Reading substitutions in an antibody Fv designed against the anti-sigma F factor antagonist

The target, the anti-sigma F factor antagonist from Bacillota: MNLDFKSDKDKLYVKIEGELDLSVATSFRATLEEKIDVNQARHLILDFSQVSFIDSSGLGVILGRYKRLKEIGGTVQIIGVNEQIEKILELSGLSRIMDIRKQADKVFRGTSY

The starting Fv: VH: QVQLQESGPGLVKPSETLSLTCTVSGFSISLDTWHWVRQAPGKGLEWLGVILDPETALYNTPFTSRLTISVDTSKNQFSLKLSSVTAADTAVYYCARFLDDGTFHWGQGTLVTVSS VL: EIVLTQSPDFQSVTPKEKVTITCRASQSLRKALHWYQQKPDQSPKLLIKHASELQSGIPSRFSGSGSGTDFTLTINSLEAEDAATYYCQQGLILPLTFGQGTKLEIK

Computed backbone of the complex, before any changes:
Amino acid sequence: MNLDFKSDKDKLYVKIEGELDLSVATSFRATLEEKIDVNQARHLILDFSQVSFIDSSGLGVILGRYKRLKEIGGTVQIIGVNEQIEKILELSGLSRIMDIRKQADKVFRGTSY
Amino acid sequence: QVQLQESGPGLVKPSETLSLTCTVSGFSISLDTWHWVRQAPGKGLEWLGVILDPETALYNTPFTSRLTISVDTSKNQFSLKLSSVTAADTAVYYCARFLDDGTFHWGQGTLVTVSS
Amino acid sequence: EIVLTQSPDFQSVTPKEKVTITCRASQSLRKALHWYQQKPDQSPKLLIKHASELQSGIPSRFSGSGSGTDFTLTINSLEAEDAATYYCQQGLILPLTFGQGTKLEIK
């Protein structure tokens, strides 16, 4: 699992490559917590365009960050999902509480909003 | 040391509402997610639902019309209400904390018997 | 919903024997499968997470293996205290589901 970060004011963009499962859950959580703190982020944008797999361990890390940020009026967004990942996220209920998009943000490849 | 303790009536009449409370100590209920699981006597474990935040709960499909899970953050408690119970709802009810490794930290469990 | 089927449902075993319990999933879990032990009147206790990772404090006679749809819990030298019901749990999607259980009794 590889992570790439970009901060823009109170937004933290995280590009994730690989699998979000038990083998990485502790390090993923710890890294997200550190970067949220250091950047004083209120809005977390998770780029899933290179995520190949996620299980309940990965979902748990995302849900924990959702609850933390919601307490301070912040948000979590997931972008760049493929059809398989989108279905997993829908069946887990995350689509009911956070914005999930197929289209990735261009932050990591030359930004165009 | 996080501890979860279920409480509520151990006997409920058919057609009435089963109501349980889980009291959490040693951790803020505003963090993590909180689940209910039950186990009928001599049977397996059945996941009932989760409370994600005060306004959002998800329920296992057979229970969507009868089950309500709620949270009271000021008391560090979350609750289960199951309406229109029958003998089939007799079970040990567990509250549980969902950890970021995808596993549960369980309460002690409380038996609820549905009987006339 | 992911269905987990354990085998056997029940096994009567002699101490110090090797015991094998299987769990088959209705779709691939990769390694997102956990094993719990439950003794009478107790809550489930985590043994193995992520198919093969031994939980802290669990004796080394317990091990887990497998991936995809087929998983195995092994007790290499059964002790009397291991008499219990064992459950697999899938950690992939909601609703979270459990196997039907395998009850081990001591002869």
């Amino acid at each position: 699992m590889n992570l790439d970060f970009k901060s823009d004011k109170d937004k933290l963009y995280v590009k994730i490559e690989g699998e979000l499962d038990l083998s990485v859950a502790t390090s993923f959580r710890a890294t997200l917590e550190e970067k949220i703190d250091v950047n004083q982020a209120r809005h977390l944008i998770l780029d899933f365009s290179q995520v190949s797999f996620i299980d309940s361990s990965g979902l748990g890390v995302i849900l924990g960050r959702y609850k933390r940020l919601k307490e301070i009026g912040g948000t979590v967004q997931i972008i760049g999902v493929n059809e398989q990942i989108e279905k997993i996220l829908e069946l887990s209920g995350l689509s009911r509480i956070m914005d999930i998009r197929k289209q990735a943000d261009k932050v990591f490849r030359g930004t165009s909003y | 040391q996080v501890q979860l303790q279920e409480s509520g009536p151990g006997l409920v009449k058919p057609s009435e509402t089963l109501s349980l409370t889980c009291t959490v100590s040693g951790f803020s209920i505003s963090l993590d997610t909180w689940h209910w699981v039950r186990q009928a006597p001599g049977k397996g474990l059945e996941w009932l639902g989760v409370i994600l935040d005060p306004e959002t709960a998800l329920y296992n499909t057979p229970f969507t019309s009868r089950l309500t899970i709620s949270v009271d953050t000021s008391k560090n408690q979350f609750s289960l209400k199951l309406s229109s119970v029958t003998a089939a709802d007799t079970a040990v009810y567990y509250c549980a904390r969902f950890l970021d490794d995808g596993t549960f930290h369980w309460g002690q469990g409380t038996l609820v018997t549905v009987s006339s | 919903e992911i269905v987990l089927t354990q085998s056997p449902d029940f096994q009567s075993v002699t101490p110090k024997e090797k015991v094998t319990i299987t769990c088959r999933a209705s779709q691939s879990l990769r390694k997102a499968l956990h094993w719990y032990q439950q003794k009478p009147d107790q809550s489930p206790k985590l043994l193995i997470k992520h198919a093969s990772e031994l939980q802290s404090g669990i004796p080394s006679r317990f091990s887990g293996s497998g991936s995809g749809t087929d998983f195995t819990l092994t007790i290499n030298s059964l002790e009397a205290e291991d008499a219990a019901t064992y459950y697999c749990q899938q950690g992939l999607i909601l609703p979270l589901t459990f196997g039907q259980g395998t009850k081990l009794e001591i002869k």

The site is mostly helical. VH faces a basic stretch around target Lys67 and Lys70, hydrophobic surface at target Leu63 and Ile97, and another positive charge at target Arg29. VL lies against target Leu22, Phe53, Ser56 and Leu91. From here on, binder residues carry VH or VL, and unprefixed residues belong to the target. Numbering is sequential along each chain.

All structures and effects here are computed, and none has been confirmed by experiment. Each trial is compared with the baseline, the best design up to that point.

Trial 1 is VH p.Asp100Glu, and as a result predicted affinity rises sharply. In CDR-H3, VH Asp100 forms a salt bridge with Arg29. Glutamate, one methylene longer, bridges to both Arg29 and Arg65 and rests against Gly60. Some contacts shift elsewhere, but the likely explanation is that the same charge now reaches a second partner. This variant becomes the baseline.

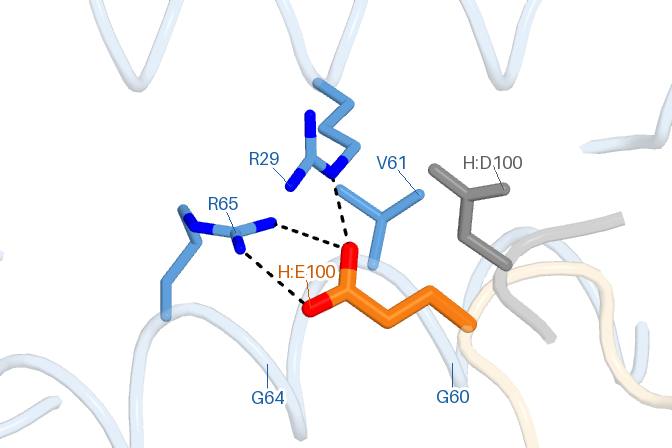
VH p.Asp100Glu near target Arg29, Gly60 and Arg65, with the old side chain gray, the new one orange and target residues blue. The close-ups each come from a single predicted structure, whose polar contacts are dashed; the text goes by what most predictions agree on, which may be fewer bonds.

Trial 2 pairs VH p.Ile29Val with VL p.Gly91Ala, and the change seems to help predicted binding. VH position 29 makes no lasting contact in either form. In CDR-L3, VL Gly91 only grazes Ser56, whereas the alanine forms a backbone hydrogen bond to it. VH Phe98 and VH Gly102 also gain contacts with Ser56. Alanine may steady the loop by restricting its backbone, although neither substitution is tested alone. Both are carried forward.

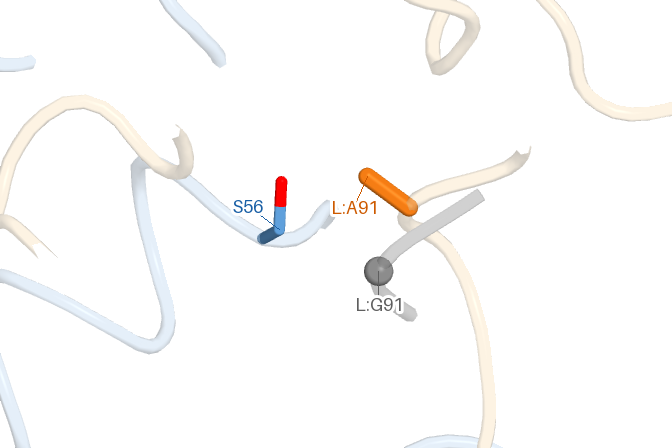
VL p.Gly91Ala beside target Ser56.

For trial 3, VL p.Ala91His with VL p.Ile93Val, the call is that modelled binding is flat. Histidine still hydrogen-bonds to Ser56 and also leans on it, while valine meets Leu91 as isoleucine does. Keeping the same partners may explain the tolerance. The baseline stays.

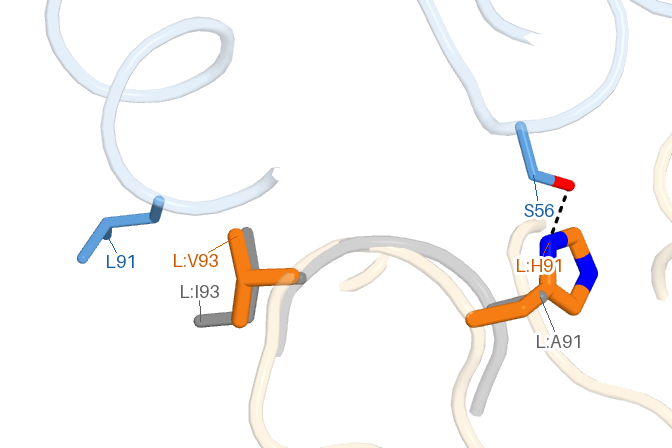
VL p.Ala91His and VL p.Ile93Val with target Ser56 and Leu91.

Trial 4, VH p.Asp53Arg, gives a variant expected to bind much less strongly. In CDR-H2, VH Asp53 hydrogen-bonds to Tyr66 and forms salt bridges with Lys67 and Lys70. With arginine, the Fv cannot be placed reliably, so the new contacts are unknown. A long cation beside two lysines plausibly turns attraction into repulsion. The substitution is dropped.

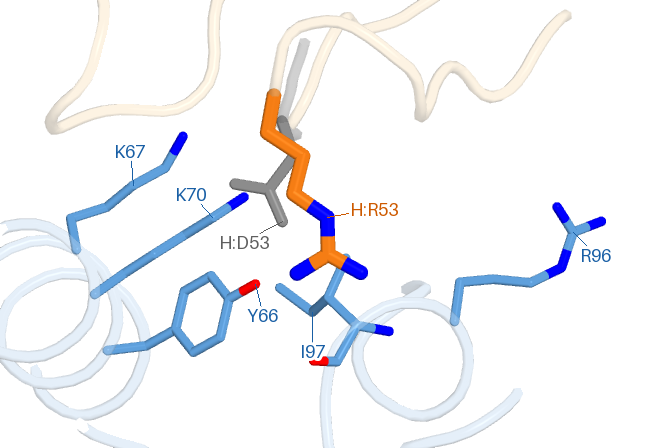
VH p.Asp53Arg superimposed on the baseline pose, near target Tyr66, Lys67 and Lys70.

In trial 5, predicted binding after VH p.Glu100Leu is greatly reduced. No dependable binding arrangement emerges. Leucine is similar to glutamate in size but cannot form its salt bridges with Arg29 and Arg65, which suggests that filling the space is not enough. The baseline keeps glutamate.

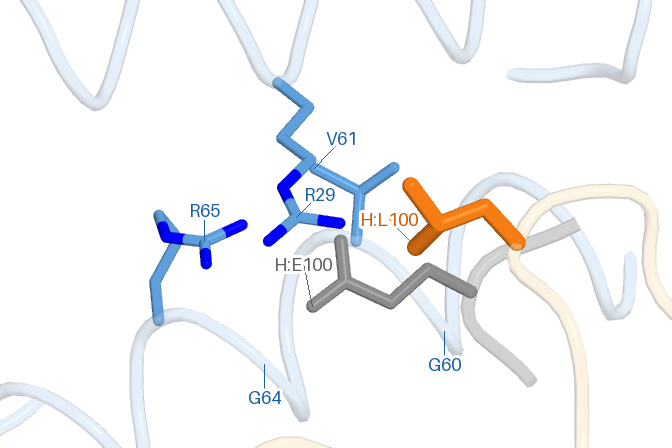
VH p.Glu100Leu with target Arg29, Gly60 and Arg65.

Trial 6 makes VL p.Arg30Gln, and computed affinity is neither gained nor lost. In CDR-L1, VL Arg30 pairs with Glu19 and lies against Phe53. Glutamine keeps only the Phe53 contact, so this salt bridge appears to add little. In general, an ion pair may barely repay the cost of taking its charges away from water. The baseline is unchanged.

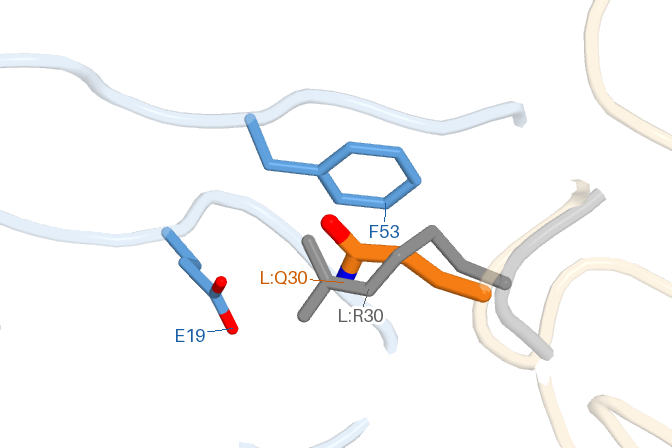
VL p.Arg30Gln with target Glu19 and Phe53.

Trial 7 combines VH p.Leu31Glu and VH p.Thr56Tyr, which seems to hurt modelled binding badly. VH Leu31 rests on Lys67, but glutamate hardly reaches that lysine despite its complementary charge. Tyrosine keeps the threonine's contact with Ile97. Meanwhile, the salt bridges from VH Asp53 to Lys67 and from VH Glu55 to Lys70 disappear. Disturbance around the lysines may explain the loss, but it cannot be assigned to either substitution. Neither is kept.

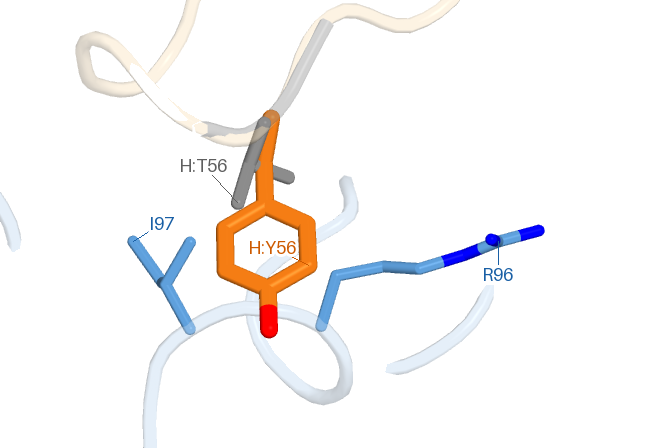
VH p.Thr56Tyr with target Arg96 and Ile97.

For trial 8, VH p.Asp101Thr, the prediction is that binding is down. VH Asp101 only brushes Leu22 and Ser57, while threonine settles against Leu22 and makes a backbone hydrogen bond to Ser57. Over in CDR-H2, however, VH Leu52 loses Ile97, and VH Asp53 loses its Tyr66 packing and its Lys67 salt bridge. A closer fit in one loop may come at the expense of another. The aspartate stays.

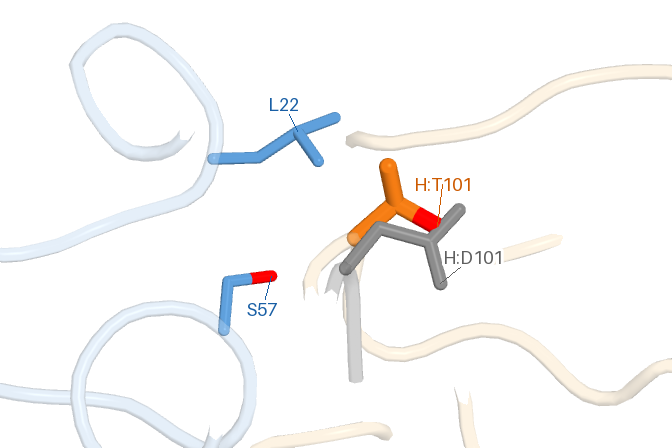
VH p.Asp101Thr with target Leu22 and Ser57.

Trial 9, VH p.Asp53Tyr with VL p.Ile93Phe, probably binds far more weakly, according to the prediction. The modelled complex is too uncertain to supply contacts. Tyrosine removes the charge facing Lys67 and Lys70, and phenylalanine adds bulk beside Leu91. Trial 4 makes the lost aspartate a reasonable suspect, though the effects are not separated. Both are discarded.

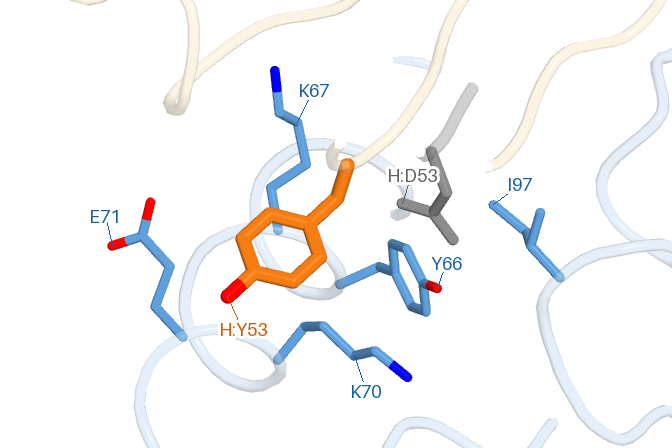
VH p.Asp53Tyr near target Tyr66, Lys67 and Lys70.

In trial 10, computed binding after VH p.Glu100Gln and VH p.Gly102Ser is much reduced. The Fv finds no trustworthy placement. Glutamine has glutamate's reach without its charge for Arg29 and Arg65, and serine might crowd the backbone hydrogen bond from VH Gly102 to Ser56. Either could contribute, and neither is retained.

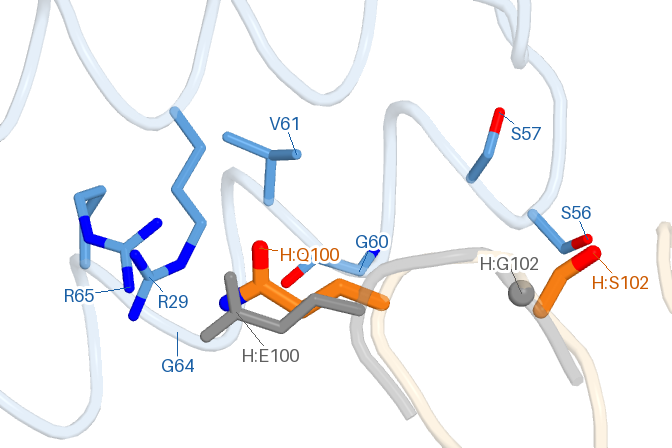
VH p.Glu100Gln and VH p.Gly102Ser overlaid on the baseline pose, with target Arg29, Ser56 and Arg65.

Trial 11 is VH p.Leu52Lys, and as a result much of the predicted affinity is lost. VH Leu52 sits against Gly93 and Ile97, with a backbone hydrogen bond to Lys67. The variant has no reliable pose, but lysine would presumably put a positive charge on nonpolar surface flanked by Lys67 and Arg96. Leucine remains.

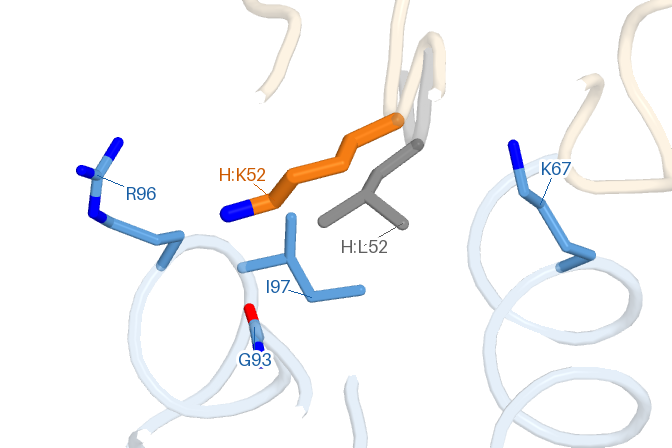
VH p.Leu52Lys superimposed on the baseline pose, with target Lys67, Gly93, Arg96 and Ile97.

Trial 12 joins VH p.Thr56Tyr to VH p.Asp101Glu, and the change seems to hurt predicted binding. Tyrosine touches Arg96 as well as Ile97, and glutamate turns a marginal contact with Ser57 into a backbone hydrogen bond. Yet the same CDR-H2 contacts vanish as in trial 8, which may outweigh these additions. The share of each substitution is unknown, and the baseline stands.

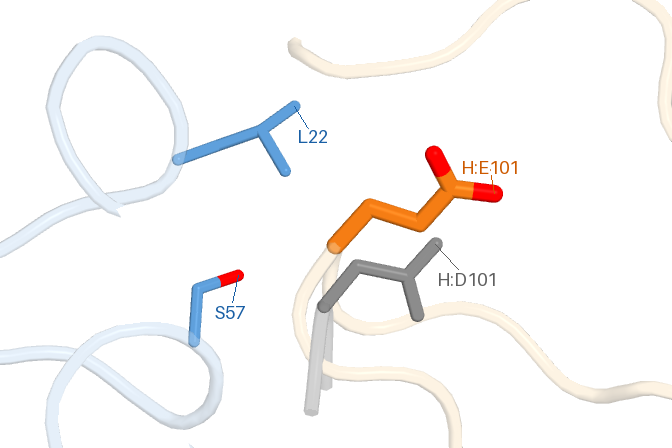
VH p.Asp101Glu with target Leu22 and Ser57.

For trial 13, VH p.Leu52Val with VH p.Asp53Trp, the call is that computed binding is far down. No convincing complex is obtained. Valine shortens the side chain that meets Gly93 and Ile97, while tryptophan puts a large neutral ring where a carboxylate pairs with Lys67 and Lys70. Both are plausible costs, and both substitutions are left behind.

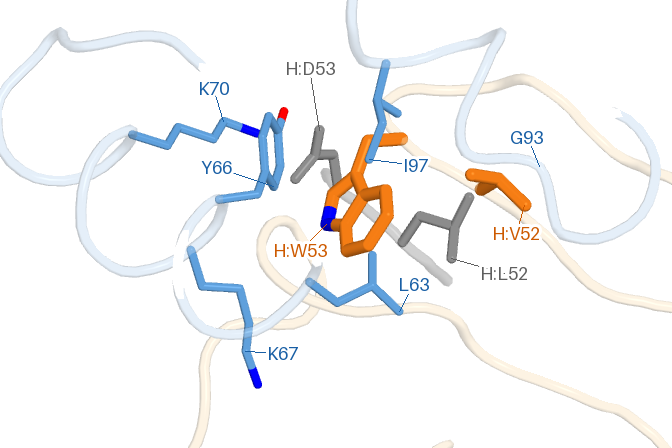
VH p.Leu52Val and VH p.Asp53Trp near target Tyr66, Lys67, Lys70, Gly93 and Ile97.

Trial 14, VH p.Asp32Ala, gives a variant expected to bind more strongly. In CDR-H1, VH Asp32 makes a backbone hydrogen bond to Lys67 but no salt bridge, and alanine scarcely touches that lysine. New packing appears elsewhere: VH Leu31 on Glu71, VH Asp53 on Ile97 and VL Leu92 on Leu59. The VH Glu55 bridge to Lys70 and the VL Ala91 bond to Ser56 are lost. Removing an unpaired charge may let the interface settle, though these mixed contacts offer no clear explanation. This variant becomes the baseline.

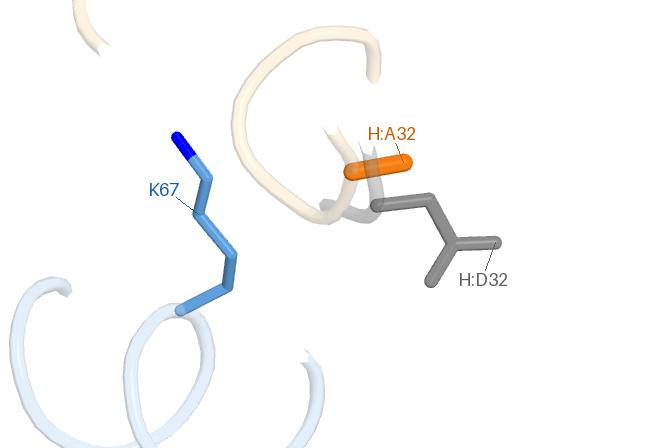
VH p.Asp32Ala beside target Lys67.

In trial 15, predicted binding after VH p.Asp53Pro and VL p.Leu94Asp is severely reduced. The new contacts cannot be read with any confidence. Proline removes the carboxylate serving Tyr66, Lys67 and Lys70 and constrains the backbone. VL Leu94 rests on Ser92 and shares a backbone hydrogen bond with Leu91, so aspartate there might partly bury a charge. The causes cannot be separated, and neither substitution is kept.

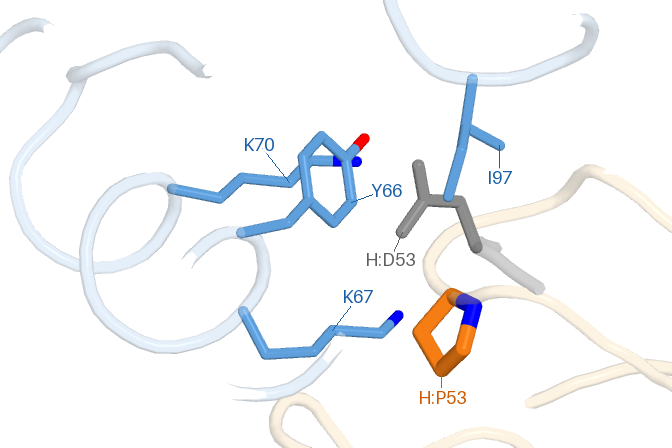
VH p.Asp53Pro overlaid on the baseline pose, with target Tyr66, Lys67, Lys70 and Ile97.

Trial 16 makes VL p.Glu53Thr, with the result that modelled affinity is about the same. Both side chains lie against Leu22 from CDR-L2, and that nonpolar partner presumably has no use for the charge. The baseline stays.

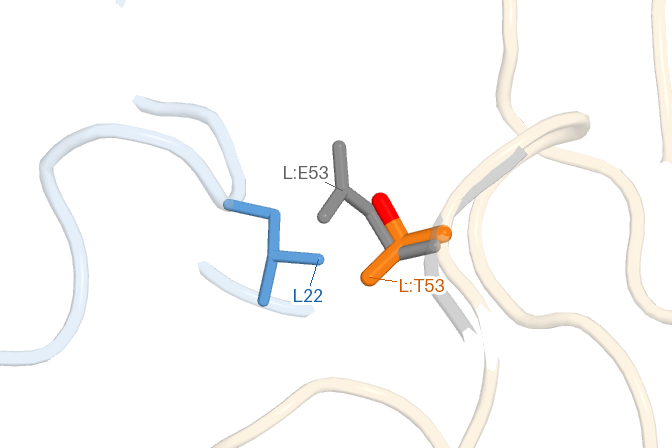
VL p.Glu53Thr beside target Leu22.

The best design overall comes from trial 14 and carries VH p.Ile29Val, VH p.Asp32Ala, VH p.Asp100Glu and VL p.Gly91Ala. Its interface is modelled with confidence, and it is predicted to bind far better than the start.

Its sequence: VH: QVQLQESGPGLVKPSETLSLTCTVSGFSVSLATWHWVRQAPGKGLEWLGVILDPETALYNTPFTSRLTISVDTSKNQFSLKLSSVTAADTAVYYCARFLEDGTFHWGQGTLVTVSS VL: EIVLTQSPDFQSVTPKEKVTITCRASQSLRKALHWYQQKPDQSPKLLIKHASELQSGIPSRFSGSGSGTDFTLTINSLEAEDAATYYCQQALILPLTFGQGTKLEIK

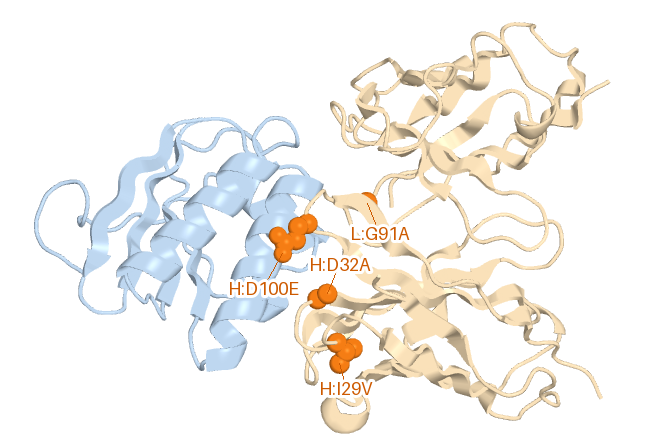
The whole final complex, with the target pale blue, the binder pale orange and side chains that differ from the start as orange spheres.

Against this target, the predictions favor two acidic anchors: VH Glu100, long enough to reach both Arg29 and Arg65, and VH Asp53, which engages Tyr66, Lys67 and Lys70. They also favor nonpolar VH Leu52 against Gly93 and Ile97, and small, neutral alanine over aspartate at VH position 32. VH Phe98 and VL Leu92 supply further packing but are untested. VL Ala91 and VH Val29 are supported only as a pair. VL positions 30, 53, 91 and 93 tolerate certain replacements that preserve their packing or their contact with Ser56.

The predictions argue against neutralizing or reversing the anchor charges and against a cation at VH position 52. They also advise caution over replacing VH Asp101 or placing tyrosine at VH position 56, since every such variant gives up CDR-H2 contacts around the target's lysines, even when it gains contacts elsewhere.